Reading a nanobody interface with an ABM domain protein

The target is an ABM domain-containing protein from Fusobacteriaceae: MILIIAKALVKDESLELFKREALELVKNSRGEDGCIEYSVYEDQEKSSVMTFVEKWEDRAAIEKHEGTEFFKEKIGRLISYSENIEITLNSEVL

The starting nanobody is: DVQLQESGGGLVQAGGSLRLSCAASGSFKKYIFVGWWRQAPGKEREFVARILLLSIRRLADSVKGRFTISIDSAENTLALQMNRLKPEDTAVYYCFAENLGEYWGQGTQVTVSS

Modelled complex:
């Protein structure tokens, strides 16, 4: 199991567009094989900071997700709406 | 449009190493994928390695354990370290960046002699 945390600093003028695209990405990703969890959150203090929380069964599921035209289109738009996106892959500590 | 320029190709003996570099006219931070593809004589272009969002690396099975992909954000350069080279690695190597469009360098020749 792999946890992905992605934080975006969204351009103020693009926040509504970012949220719309992000929710579509979440909805479609939840239906993919190997997706355990996929959600997006708005920081309660800084509304321009958006956080994705994803759990995947393995790297193969993540690679399949990343290879879809849907993913590439949505992530491309999210990047264009953002000043910066930072992403980490995390292993569960057992 | 980003301009990509590869360097570091050349002739090397089997078992040897080369390091390819790619310079970009714009920040790599603006791309979903950055990476390397290669094309051997008479074959179609094939995937070698990529980085998603400057963080998550993937390599083709044929090069895992031998090649390493890296990026220096401060210098805005993408690198491919190629170790334990085989004659089968002989190809033109292309730097690649993708967002909504695809961007390719002109390529650099790597020749591995037996």
């Amino acid at each position: 199991m792999i946890l992905i945390i992605a934080k975006a600093l969204v351009k103020d003028e693009s926040l509504e567009l970012f949220k719309r695209e992000a929710l579509e990405l979440v909805k479609n990703s939840r239906g993919e094989d190997g997706c355990i969890e996929y959600s997006v959150y708005e920081d309660q203090e800084k509304s321009s900071v958006m956080t994705f929380v994803e759990k995947w069964e393995d790297r193969a599921a993540i690679e399949k997700h990343e290879g879809t035209e849907f993913f590439k289109e949505k992530i491309g738009r999210l990047i264009s709406y953002s000043e910066n996106i930072e992403i980490t892959l995390n292993s569960e500590v057992l | 449009d980003v301009q990509l320029q590869e360097s570091g190709g050349g002739l090397v003996q089997a078992g040897g190493s080369l390091r390819l570099s790619c310079a970009a006219s714009g920040s790599f931070k603006k791309y979903i994928f950055v990476g390397w593809w290669r094309q051997a004589p008479g074959k179609e272009r094939e995937f070698v390695a990529r980085i998603l969002l400057l963080s998550i690396r993937r390599l083709a099975d044929s090069v895992k354990g031998r090649f390493t992909i890296s990026i220096d954000s401060a210098e805005n350069t993408l690198a491919l370290q190629m170790n334990r080279l085989k004659p089968e690695d002989t190809a033109v190597y292309y730097c690649f960046a993708e967002n909504l469009g695809e961007y390719w360098g002109q390529g650099t020749q790597v020749t591995v002699s037996s």

The site spans a helical stretch of the target, from Arg59 to Ser80, and a neighbouring strand, from Glu83 to Leu89, mixing charged and hydrophobic side chains. No binding is measured here: structures are predicted, and every outcome is inferred from them.

Numbering runs sequentially along each chain rather than by an antibody scheme. Each step makes changes to the parent sequence, the best nanobody so far. At the outset this is the starting design, which has no reliable modelled position on the target.

Q: Do S55D and I56V in CDR2, with L100F in CDR3, bring a gain of affinity?

A: No, predicted affinity falls. The changes add a negative charge, shorten one hydrophobic side chain and enlarge another. Neither version docks convincingly, so contacts cannot explain the loss.

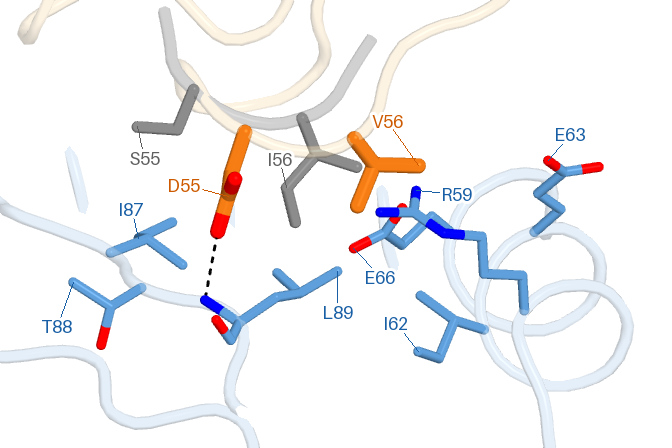
I56V and S55D near target Glu66, Ile87 and Leu89, with old side chains gray, new ones orange and target residues blue. Here and below, any dashes link polar atoms that lie close in one sampled model; a bond that most other predictions lack is treated as absent in the text.

Q: Would L52Y and I56E in CDR2, with E98W in CDR3, hurt how this binder sticks?

A: Yes, they are predicted to hurt. Two large aromatic groups arrive and an acid moves between loops, but the placement stays uncertain.

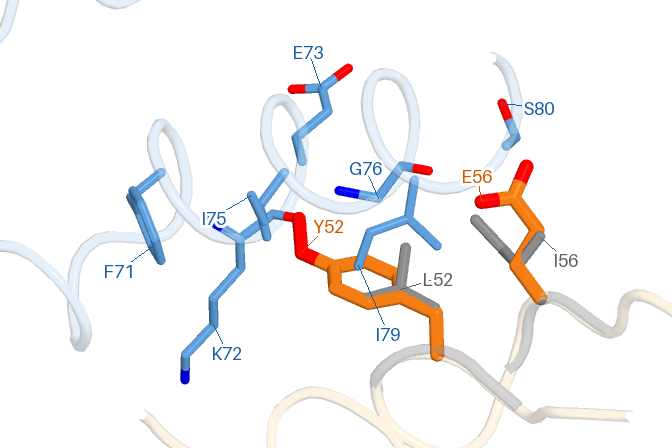
L52Y and I56E near target Phe71, Ile75 and Ile79, with the old binder overlaid on the new pose.

Q: Does K30D in CDR1, paired with I56S, favour binding or disfavour it?

A: The model disfavours the pair. One change reverses a charge and the other swaps a branched hydrocarbon for a small polar group, with no dependable interface resulting.

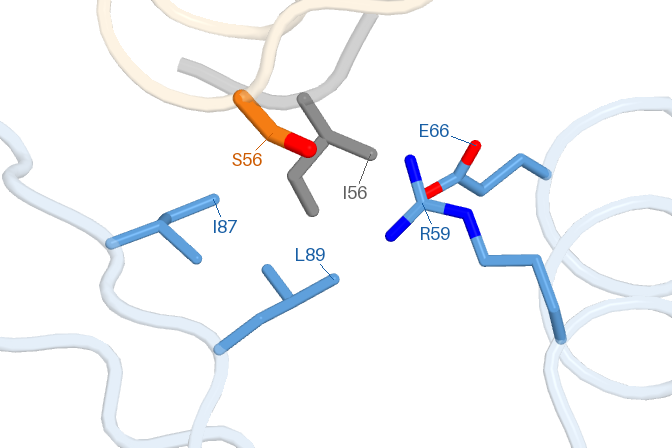
I56S beside target Arg59, Glu66, Ile87 and Leu89.

Q: Is I56S with L100G a gain-of-affinity combination?

A: No, computed affinity drops. Both remove hydrophobic bulk, and glycine can loosen a loop, but there are no trustworthy contacts to show what matters.

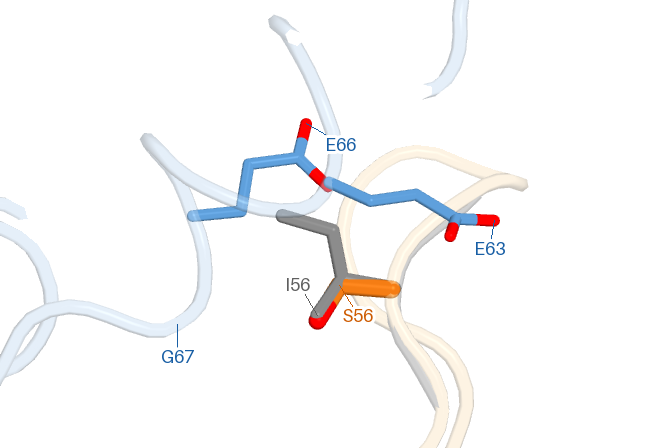
I56S near target Glu63, Glu66 and Gly67, with the old binder overlaid on the new pose.

Q: Would L52I, L53F and L100N weaken the hold on the target?

A: Yes, a weaker hold is expected. CDR2 gains bulk and CDR3 becomes more polar, while the binder's position remains unresolved.

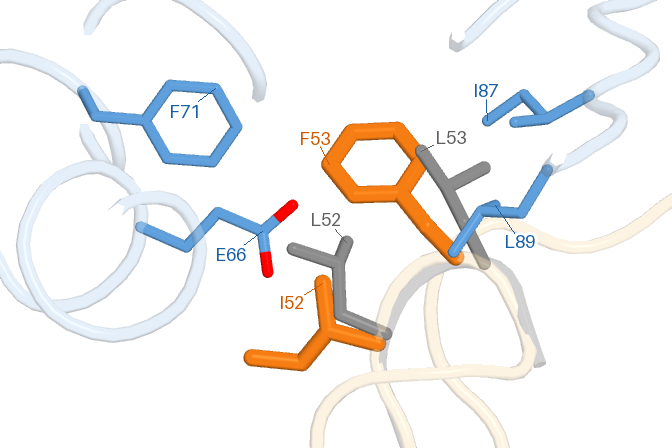
L53F and L52I near target Phe71, Ile87 and Leu89, with the old binder overlaid on the new pose.

Q: Do S55Y and L100I work for binding or against it?

A: Against it, in the prediction. A small hydroxyl side chain becomes a large ring and a leucine becomes its isomer, again without a credible complex.

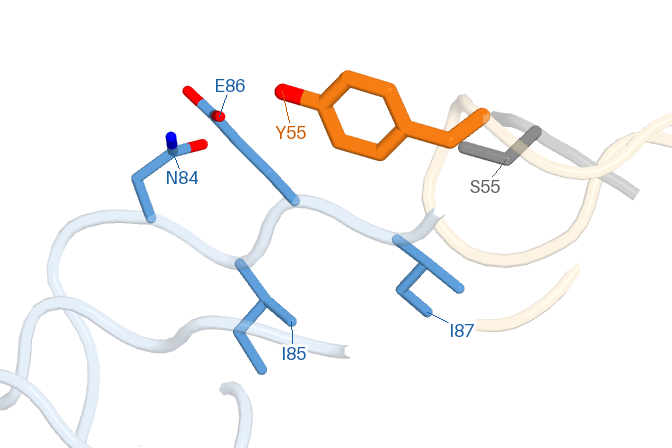
S55Y beside target Asn84, Ile85, Glu86 and Ile87.

Q: Does affinity rise with K30W, R50N and L53V?

A: No, predicted affinity is about the same. Two positive charges go and CDR2 position 53 shrinks a little. Docking is still uncertain, and opposing effects could be cancelling.

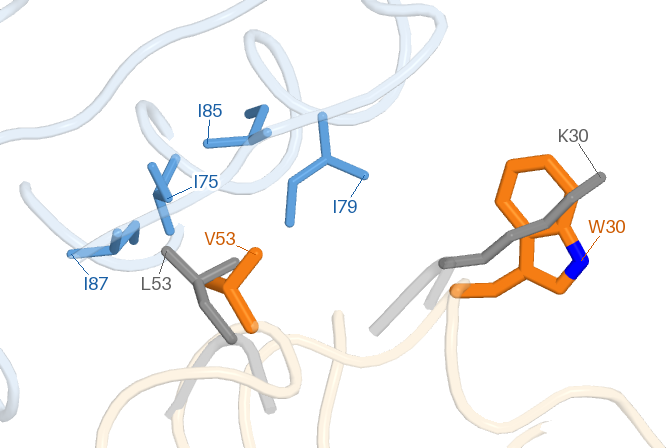
L53V and K30W with target Ile75, Ile79, Ile85 and Ile87.

Q: Would I32L and F33R in CDR1, with L100E, harm binding?

A: Yes, the model says so. Two hydrophobic residues become charged, but no reliable partners emerge for them.

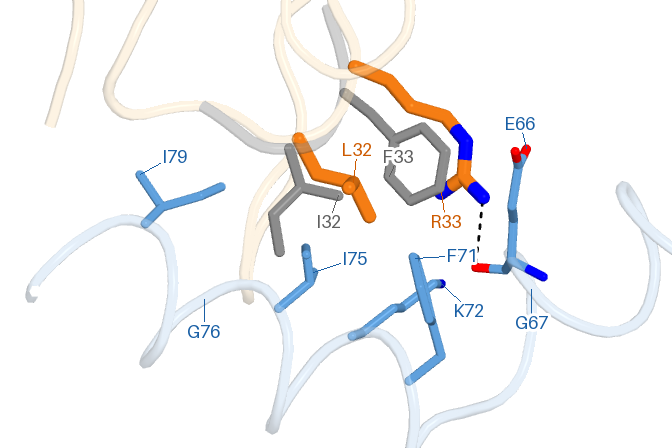
I32L and F33R near target Phe71, Lys72 and Ile75.

Q: Is binding favoured or disfavoured by I32D, F33W and R58F?

A: Disfavoured, as computed. CDR1 gains an acid and a larger ring, and CDR2 loses a positive charge. The uncertain placement leaves the cause open.

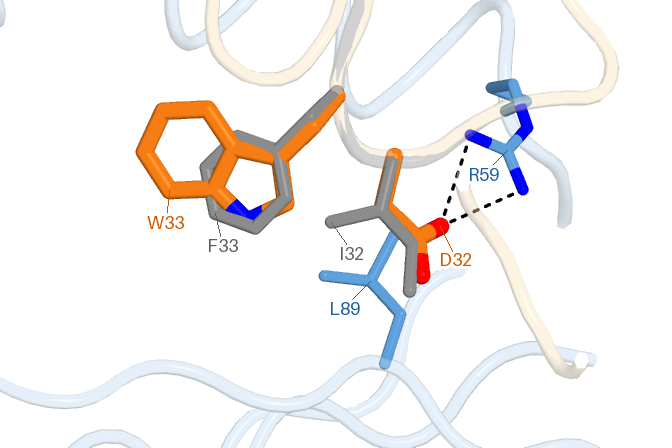
I32D and F33W with target Arg59 and Leu89, the old binder overlaid on the new pose.

Q: Are F33Q, L53F and R58I gain-of-affinity changes?

A: No, together they reduce predicted affinity. Both sets containing Phe53 fare worse, though neither isolates it or yields interpretable contacts.

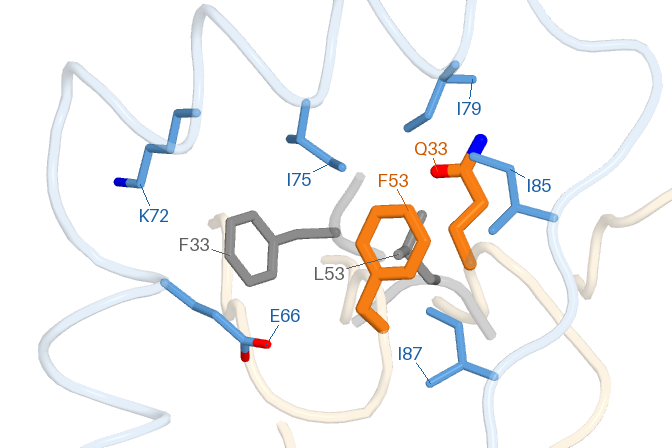
L53F and F33Q near target Lys72, Ile79 and Ile87.

Q: Would K30D, L53A and I56S hurt how the binder sticks?

A: No, they should help greatly, according to the model, and all three enter the parent sequence. The nanobody now has a defined position. Its Ala53 rests against target Ile79 and its Ser56 against target Ile87, while Asp30 makes no consistent contact.

K30D and I56S fare worse as a pair, so L53A makes the difference in this background, although it is never tested alone. A plausible inference is that alanine's methyl group lets CDR2 approach the target's hydrophobic patch more closely than leucine does.

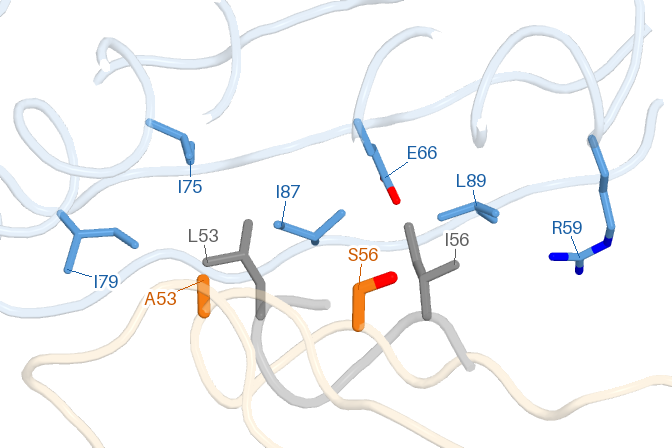
L53A and I56S near target Ile75, Ile79 and Ile87.

Q: Do F33M and L52M favour binding or disfavour it?

A: They strongly disfavour it in the prediction. In the parent sequence, Phe33 lies against target Lys72, and Leu52 nestles against target Phe71 and Ile87. With the methionines, the docking becomes unreliable. Since methionine is also hydrophobic, shape or rigidity may matter at one or both positions.

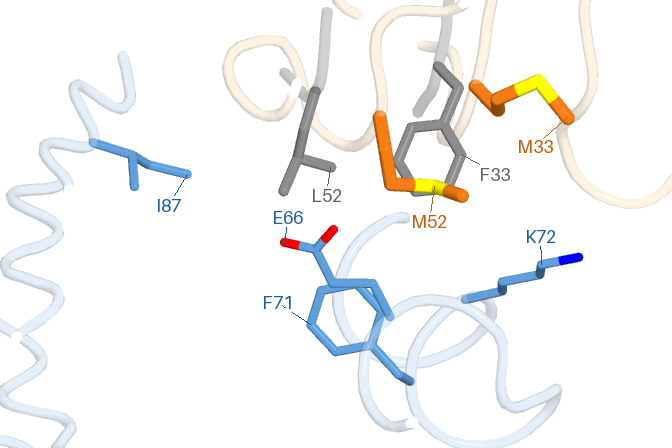
L52M and F33M with target Glu66, Phe71, Lys72 and Ile87.

Q: Do F33I, A53T and S55D improve affinity?

A: No, predicted affinity falls sharply and the defined placement disappears. Besides altering the residues that meet target Lys72 and Ile79, this step replaces Ser55, which touches target Glu86 and Ile87 and hydrogen-bonds to the Ile87 backbone. Aspartate might be repelled by Glu86, but any of the three could be responsible.

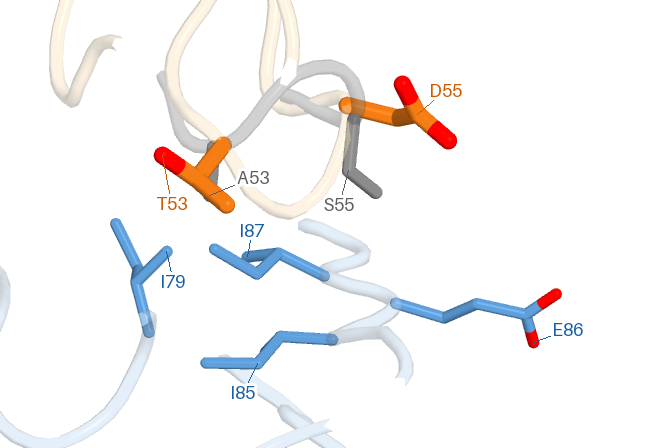
A53T and S55D near target Ile79, Glu86 and Ile87, with the variant overlaid on the earlier pose.

Q: Would F33Y and A53I damage binding?

A: Yes, severe damage is predicted, with no dependable complex left. Tyrosine adds a hydroxyl to the ring beside target Lys72, and isoleucine restores bulk facing target Ile79. Crowding at position 53 fits the earlier steps, though the tyrosine may contribute.

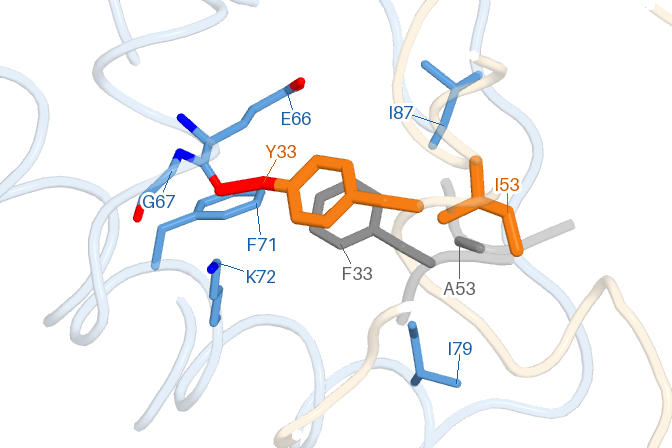
F33Y and A53I near target Phe71, Lys72 and Ile79.

Q: Which way do L52F and S55D push binding?

A: Far downward, in the model. Neither Leu52's hydrophobic contacts nor Ser55's hold on the target strand can be traced any longer. The ring may be too large beside target Phe71 and Ile87, or the acid unwelcome near target Glu86.

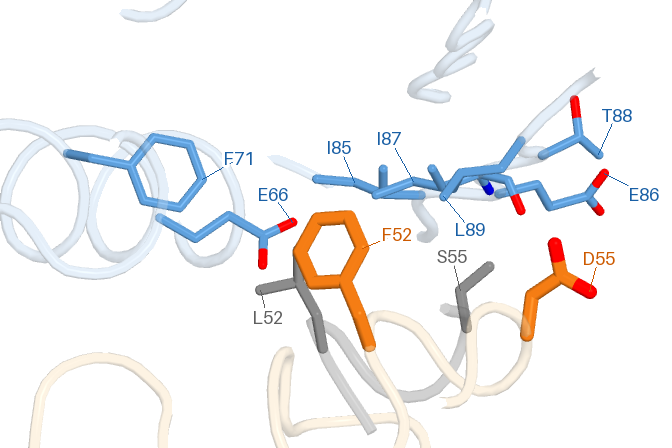
L52F and S55D near target Phe71, Glu86 and Ile87.

Q: Are V34I in CDR1 and G101P in CDR3 gain-of-affinity substitutions?

A: Yes, predicted affinity improves, and both join the parent sequence. Neither position steadily touches the target before or after, but the binder's Leu100 gains a contact with target Lys72. Proline may stiffen CDR3, or isoleucine may improve internal packing; their contributions cannot be separated.

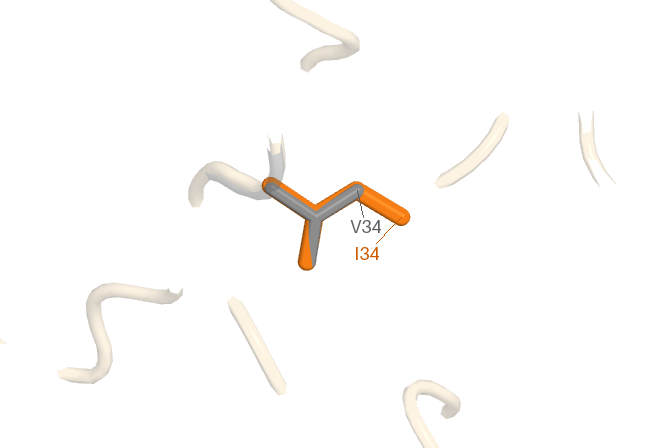
V34I, with no target residue close enough to be drawn.

Q: Would L52E, S55G and L100F hurt the interaction?

A: Yes, they are expected to hurt badly, and the placement becomes uncertain. Glutamate brings charge where Leu52 meets target Phe71 and Ile87, probably a costly burial. Glycine removes the serine side chain at the target strand, and phenylalanine enlarges Leu100, which leans on target Lys72 and Glu73. No one change can be singled out.

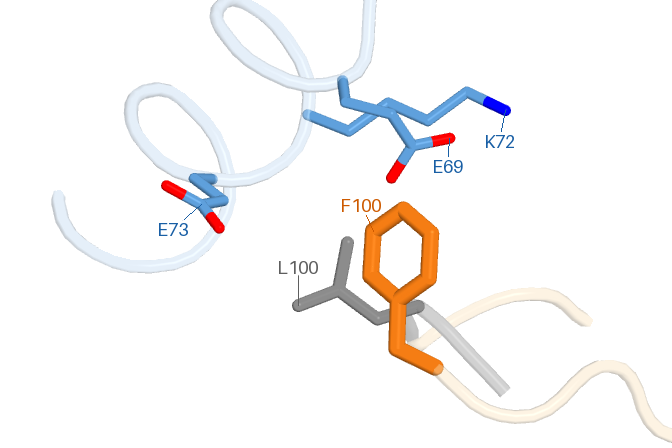
L100F near target Glu69, Lys72 and Glu73, with the variant overlaid on the earlier pose.

The best design overall carries K30D, V34I, L53A, I56S and G101P: DVQLQESGGGLVQAGGSLRLSCAASGSFKDYIFIGWWRQAPGKEREFVARILALSSRRLADSVKGRFTISIDSAENTLALQMNRLKPEDTAVYYCFAENLPEYWGQGTQVTVSS

Its predicted binding is far better than that of the start, although the modelled interface is only moderately certain.

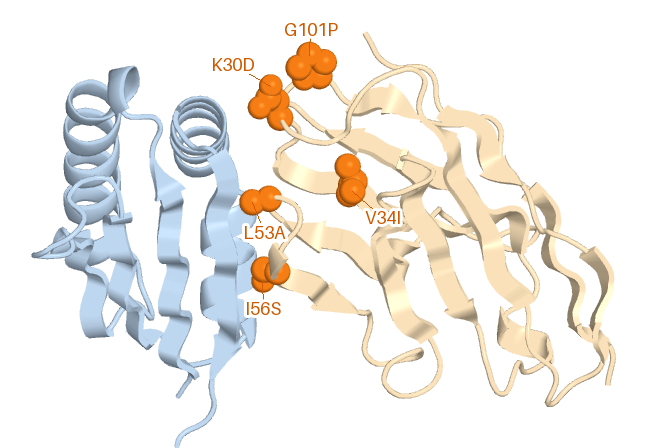
The whole final complex, with the target pale blue, the binder pale orange and changed side chains as orange spheres.

What the predictions favour for this target is a compact CDR2. The binder's Leu52 supplies a medium hydrophobic side chain against target Phe71 and Ile87, and Ala53 a very small one against target Ile79. Its small, neutral Ser55 and Ser56 meet the target strand, with Ser55 hydrogen-bonding to the Ile87 backbone.

On the helical side, the binder's Ile32 covers target Lys72, Ile75 and Gly76, and its Leu100, next to Pro101, lies on target Lys72 and Glu73. Its Lys29 hydrogen-bonds to the target backbone at Ile79 and Ser82.

Complementary charges complete the model. Binder Arg50 forms a salt bridge with target Glu66, binder Arg58 with target Glu63 and Glu66, and binder Glu98 with target Lys72. More positive charge may be unhelpful near target Arg59, which already has the binder's Arg58 and Lys64 close by.

The predictions argue against bulk at binder position 53, an acid at 55, and replacing Leu52 or Phe33, although Phe33 is not among the final model's contacts. These cautions all come from combined changes, so each remains an inference.